Target, a bacterial DUF7336 domain-containing protein: MTHVFLLWHTHEDEDLPGGEDVKLLGVYSSYLKAEEALNASLTQPGFRDQPAGLEIATYELDRREWTEGYITVRKE

Starting design, a 69-residue helical minibinder: MRERMIQLGRDLARAVLELEAQGESDDTPIDVTMAKFDEGTAGLSRREIERYTPYVARGMAQAFEEANS

The site lies mainly on the target's strands. Binder helix 2 rests against target Leu24, Leu25 and Phe47, while helix 3 covers target Val4, Leu6, Trp8, Val27 and Tyr59. Charged residues such as target Glu20 and Lys23 border this largely hydrophobic surface. Every structure and every effect on binding described here is computed rather than measured.

Introducing Asp27Val + Arg46Met + Thr53Glu + Ala57Val is predicted to raise binding over the starting design, and this variant becomes the current lead. Binder Ala57 reaches only target Tyr59, whereas valine also meets Val4, Leu6 and Leu61, a good match for a branched hydrocarbon. Binder Glu53 gives up threonine's contact with target Trp8 but adds a hydrogen bond to Tyr59 and a salt bridge to Lys75. Binder Met46 stays on target Val22 without arginine's salt bridge to target Glu20, and binder Val27 replaces a hydrogen bond to target Gln44 with packing. Positions 53 and 57 look like the source of the gain, but neither is isolated here.

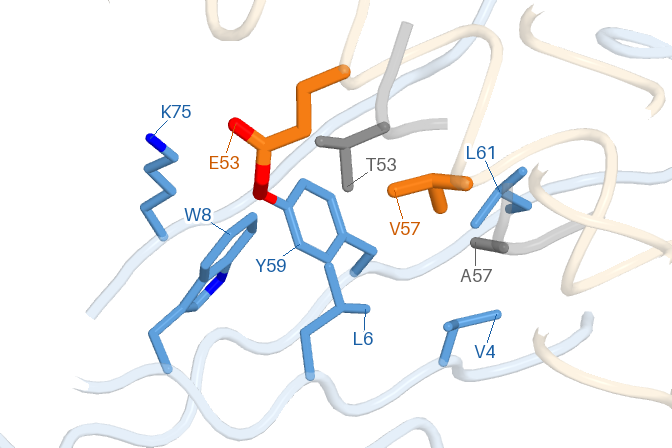
Ala57Val and Thr53Glu, with old side chains in gray, new ones in orange, and target Val4, Leu6, Trp8, Tyr59, Leu61 and Lys75 in blue. The close-ups each come from a single predicted structure, whose polar contacts are dashed; the discussion ignores those that don't recur across predictions.

In the modelled complex, the Val27Asp variant binds about as favorably as the current lead, which stays unchanged. Restoring aspartate restores the hydrogen bond to target Gln44. Either kind of contact seems to serve, suggesting that the earlier gain comes from among the other three edits.

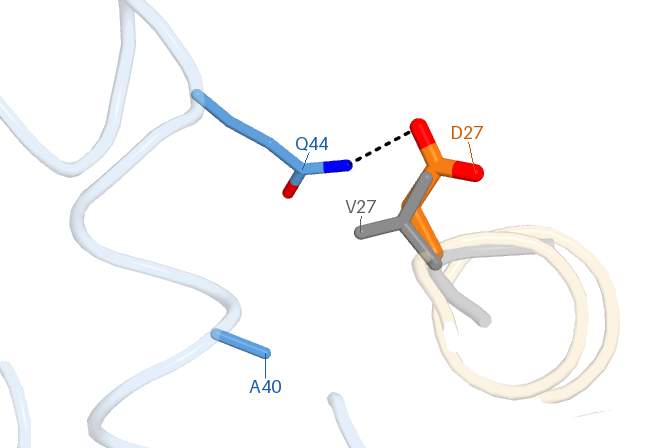
Val27Asp beside target Ala40 and Gln44.

What Met46Asn + Val57Trp + Met60Tyr + Ala61Leu does to predicted binding is weaken it greatly, and the edits are dropped. No reliable bound arrangement emerges, so the new contacts are unknown. In the current lead, binder Val57 and Met60 share target Val4 and Leu6, and binder Ala61 sits against target Thr2 and Trp66. Enlarging all three probably overfills this face of helix 3, while asparagine offers target Val22 a less hydrophobic partner.

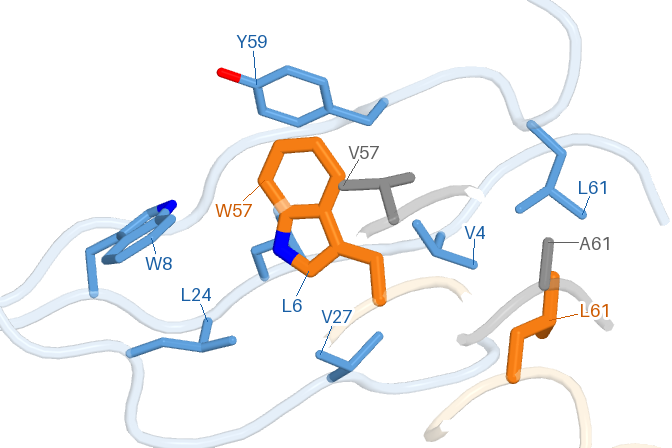
Val57Trp and Ala61Leu with target Val4, Leu6, Trp8, Tyr59 and Leu61.

For the Val27Ile + Asp38Lys + Tyr55Phe + Glu65Lys variant, the predicted affinity declines, and the current lead stands. The binder cannot be placed with confidence. Two edits reverse a charge in a salt bridge: binder Asp38 pairs with target Lys23, and binder Glu65 with target Arg63. Repulsion is a plausible cause, though it cannot be separated from the milder changes beside target Gln44 and Ile71.

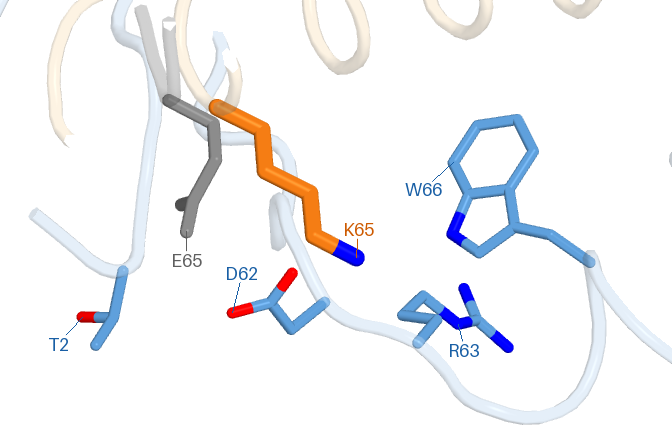
Glu65Lys with target Thr2, Asp62, Arg63 and Trp66.

Thr33Trp is assessed; the binder is predicted to underperform the current lead by a wide margin, so threonine stays. Binder Thr33 lies on the target strand at Leu24, Leu25 and Gly26, and the tryptophan variant has no trustworthy placement. Because glycine lacks a side chain, a helix can approach closely here, and an indole ring probably prevents that approach.

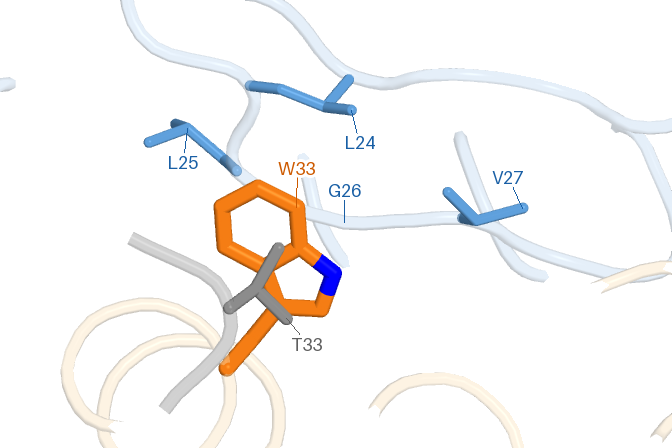
Thr33Trp over target Leu24, Leu25, Gly26 and Val27.

Introducing Glu20Asp + Phe37Lys + Arg58Lys + Ala61Gly is expected to lower binding sharply, and none is kept. The complex is too uncertain to read, leaving only the old contacts as clues. Binder Phe37 rests on target Trp8 and Leu24, a poor setting for lysine's charge. The other edits shorten the binder's partner for target Lys33, alter its contact with target Trp66 and Ile71, and put a flexible glycine into helix 3. Any of these could contribute.

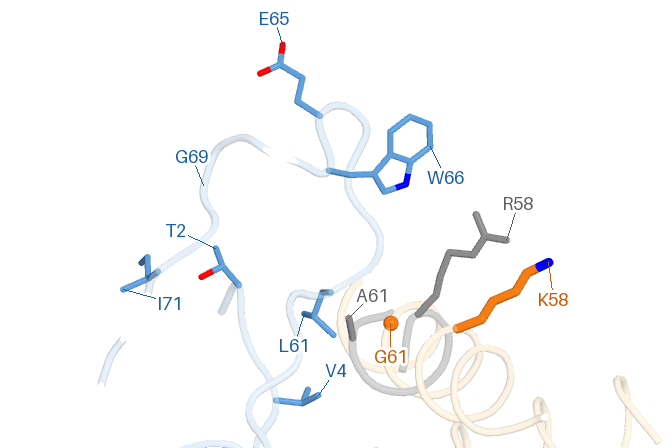
Arg58Lys and Ala61Gly near target Thr2, Leu61, Trp66 and Ile71.

Modelled with the target, the Ile30Asn + Phe37Tyr variant binds about as well as the current lead and is not adopted. Binder Tyr37 keeps the aromatic contact with target Trp8 and Leu24. Binder Asn30 only grazes target Leu25, where isoleucine packs, while binder Leu12 gains target Leu24. Both edits appear tolerated, although opposing effects could be cancelling.

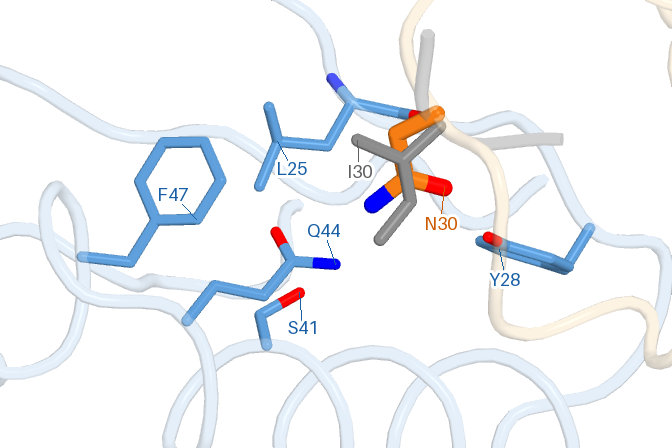
Ile30Asn among target Leu25, Tyr28, Ser41, Gln44 and Phe47.

What Arg58Ile does to computed binding is leave it essentially as is, and arginine remains. Isoleucine keeps the contacts with target Trp66 and Ile71 and adds Gly69. In this design, binder position 58 seems not to need a positive charge.

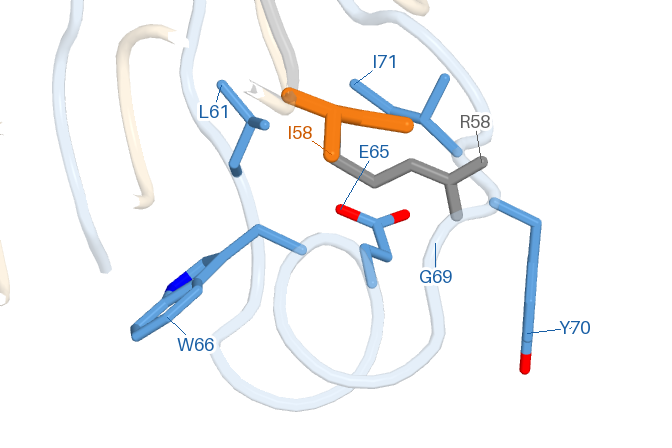
Arg58Ile beside target Trp66, Gly69, Tyr70 and Ile71.

For the Glu53Asp variant, the modelled affinity declines, so glutamate is retained. Aspartate has the same charge but is one methylene shorter. It loses the hydrogen bond to target Tyr59 and the salt bridge to Lys75, and merely brushes Trp8 and Tyr59. Binder Val57 also slips off target Val4 and Leu61. The acid apparently needs glutamate's reach to be useful here.

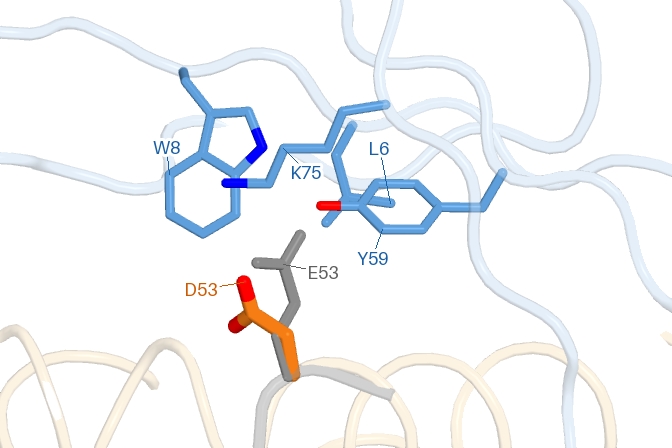
Glu53Asp with target Leu6, Trp8, Tyr59 and Lys75.

Leu12Val + Glu53Tyr + Val57Pro + Glu65Trp is assessed; predicted binding falls far below that of the current lead, and the set is discarded. There is no dependable structure of this complex. The edits remove the acidic partners of target Lys75 and Arg63 and shorten a side chain near target Leu24 and Val27. Proline, which cannot donate a backbone hydrogen bond, may also distort helix 3 where it crosses the hydrophobic surface.

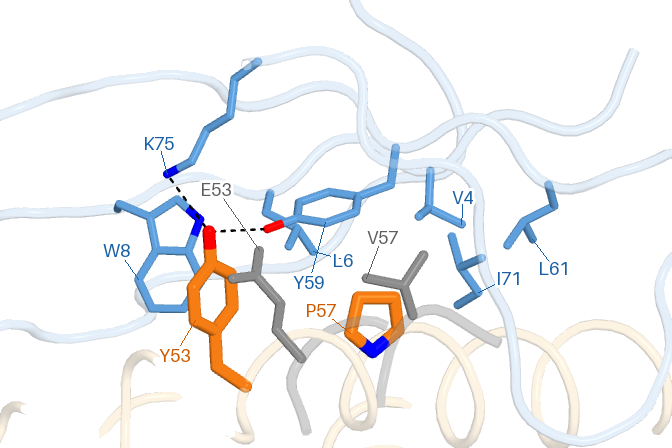
Val57Pro and Glu53Tyr with target Val4, Leu6, Tyr59, Leu61 and Lys75.

Introducing Met60Leu is predicted to lower binding, and the current lead is unchanged. Binder Met60 touches target Val4, Leu6 and Val27, and leucine loses Val4. The binder shifts, drawing its Val57 away from target Val4 and Leu61 and bringing its Glu65 near the like charge of target Asp62. Since both side chains are hydrophobic and similar in size, shape is the likely difficulty.

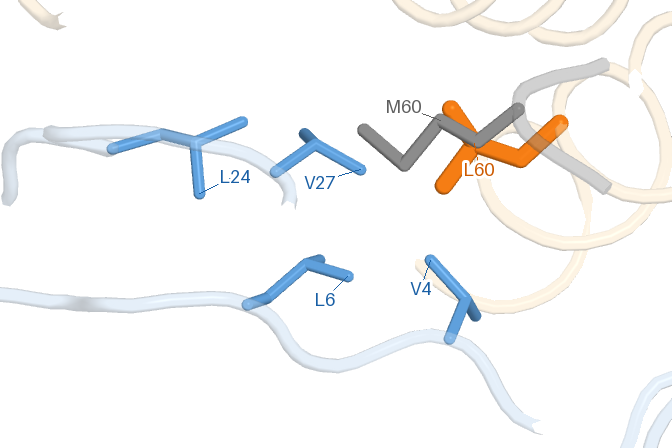
Met60Leu against target Val4, Leu6, Leu24 and Val27.

In the computed complex, the Asp38Lys variant binds about as favorably as the current lead, which keeps aspartate. The salt bridge to target Lys23 disappears and the new lysine finds no lasting partner, so this pair seems dispensable. That moves suspicion in the earlier variant containing Asp38Lys toward Glu65Lys, without proving it responsible.

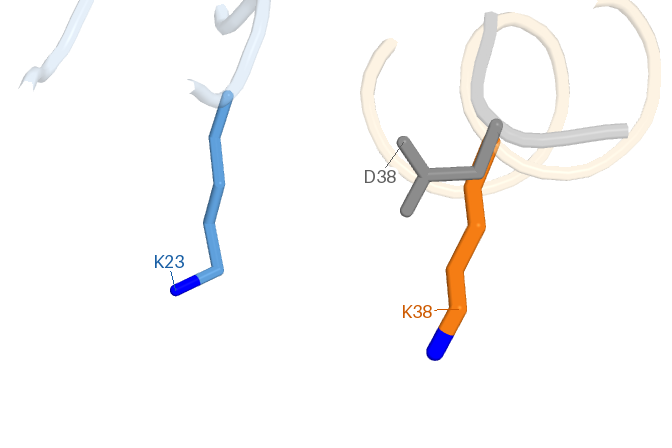
Asp38Lys beside target Lys23.

Val27Tyr leaves predicted binding much as it is and is not carried forward. Valine's contact with target Gln44 goes, and the tyrosine does not settle on the target. Elsewhere, binder Pro54 takes over from Arg58 against target Ile71. Binder position 27 appears to accept very different side chains.

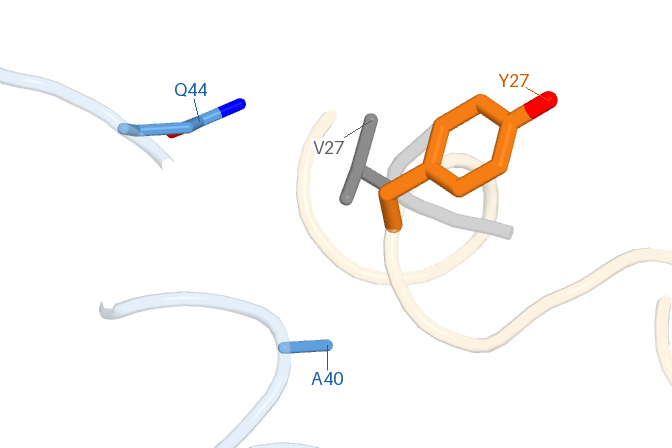
Val27Tyr near target Ala40 and Gln44.

For the Val27Asp + Pro29Gln variant, the predicted affinity improves, and both edits enter the current lead. Their own contacts are faint: binder Asp27 skims target Ala40, Thr43 and Gln44, and binder Gln29 skims target Tyr28 as well as the Leu25 that proline brushes. New packing appears between binder Asp26 and target Ala40, and between binder Glu20 and target Lys33. Val27Asp alone is neutral, which points to Pro29Gln or the combination. Replacing proline may let the start of helix 2 settle differently, but the direct contacts explain little.

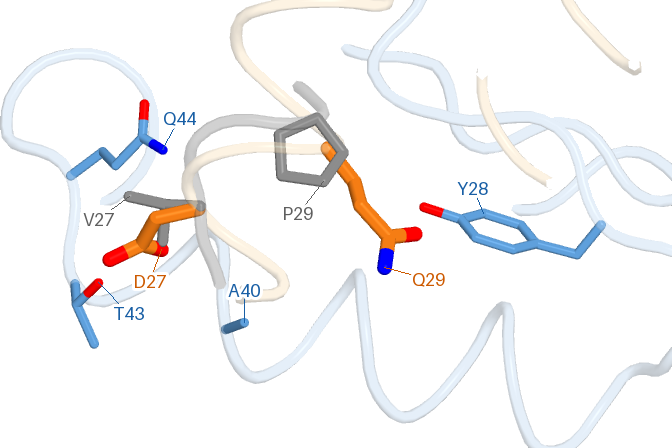
Val27Asp and Pro29Gln with target Tyr28, Ala40, Thr43 and Gln44.

Met60Val is assessed; the binder is predicted to outperform the current lead by a wide margin and takes its place. Valine holds target Val4 and Val27 and releases Leu6, which binder Val57 picks up while leaving target Val4 and Leu61. Binder Leu12 gains target Val27, and binder Ile49 gains target Val22. A compact side chain may let the helices seat better on the strands. Valine is smaller than leucine and, unlike it, keeps target Val4, which could account for their opposite outcomes.

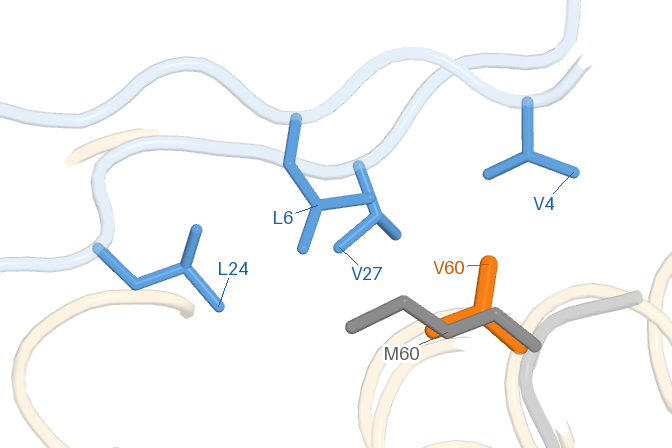
Met60Val against target Val4, Leu6, Leu24 and Val27.

Introducing Val16Ala + Met46Arg + Val57Ala + Arg58Gln is expected to lower binding greatly, so the current lead stays. Binder Ala16 hardly reaches target Val27, and binder Ala57 keeps target Tyr59 but loses Leu6 and Val73. Binder Gln58 finds new packing but lacks arginine's hydrogen bond to the backbone of target Ile71, while binder Arg46 adds one to the backbone of target Glu20. Thinner hydrophobic packing is a reasonable explanation, though no single edit is isolated.

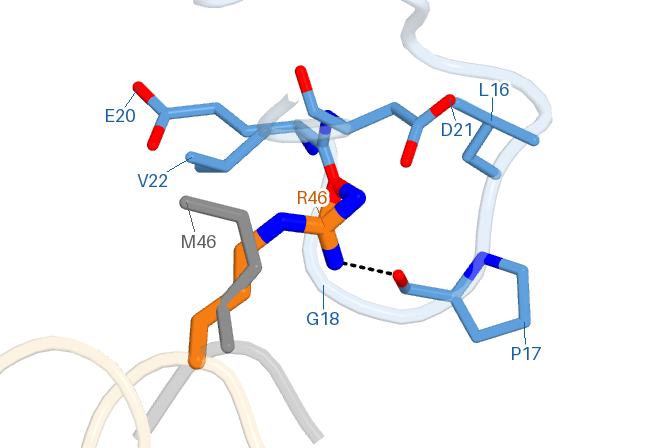
Met46Arg near target Gly18, Glu20, Asp21 and Val22.

In the modelled complex, the Asp27Ala + Asp31Asn + Met46Arg + Val57Ala variant binds far less favorably than the current lead and is set aside. Binder positions 27 and 31 touch target Gln44 only lightly, before and after. Binder Arg46 forms a salt bridge with target Glu20, but binder Ala57 again loses target Leu6 and Val73. As in the previous variant, binder Ile49 leaves target Val22 and binder Phe64 leaves target Met1. The shared Met46Arg + Val57Ala pair is the likely cause, with the share of each unresolved.

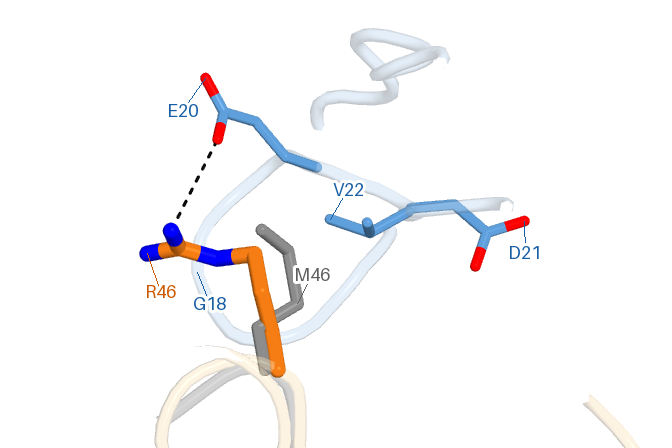
Met46Arg with target Gly18, Glu20, Asp21 and Val22.

The best design overall carries Pro29Gln + Arg46Met + Thr53Glu + Ala57Val + Met60Val, has a confidently modelled interface, and is predicted to bind far better than the start: MRERMIQLGRDLARAVLELEAQGESDDTQIDVTMAKFDEGTAGLSMREIERYEPYVVRGVAQAFEEANS

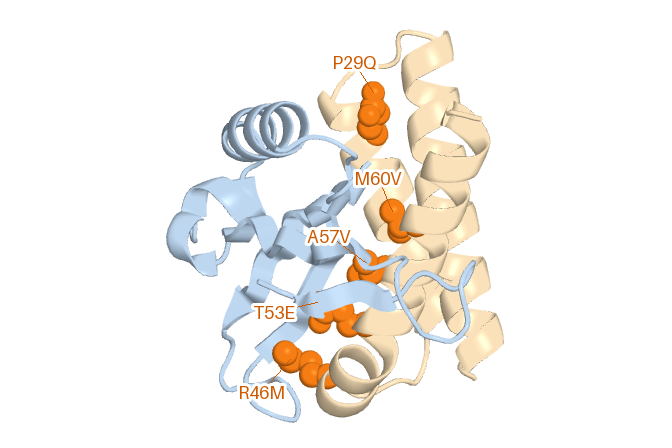
The whole final complex, with the target in pale blue, the binder in pale orange, and side chains that differ from the start as orange spheres.

The predictions favor a binder that covers the target's strands with closely fitted hydrophobic side chains. The clearest evidence comes from single edits. Binder position 60 does best with compact valine against target Val4 and Val27, ahead of methionine and then leucine. Position 53 favors glutamate, long enough to reach target Tyr59 and Lys75, and position 33 favors small threonine over tryptophan against target Leu24 to Gly26.

Grouped edits give weaker support for binder Val57 on target Leu6, Tyr59 and Val73, binder Met46 on target Val22, an aromatic ring at binder position 37 on target Trp8 and Leu24, and binder Glu65 opposite target Arg63. Binder Gln29 is favored over proline when paired with Asp27. Taken singly, binder positions 27, 38 and 58 tolerate the substitutions tried, so not every polar contact needs preserving. The predictions argue against bulk at position 33, leucine at 60 and a shortened acid at 53, and, less certainly, against crowding helix 3, putting proline or glycine into it, charging position 37, or returning to Arg46 and Ala57 together.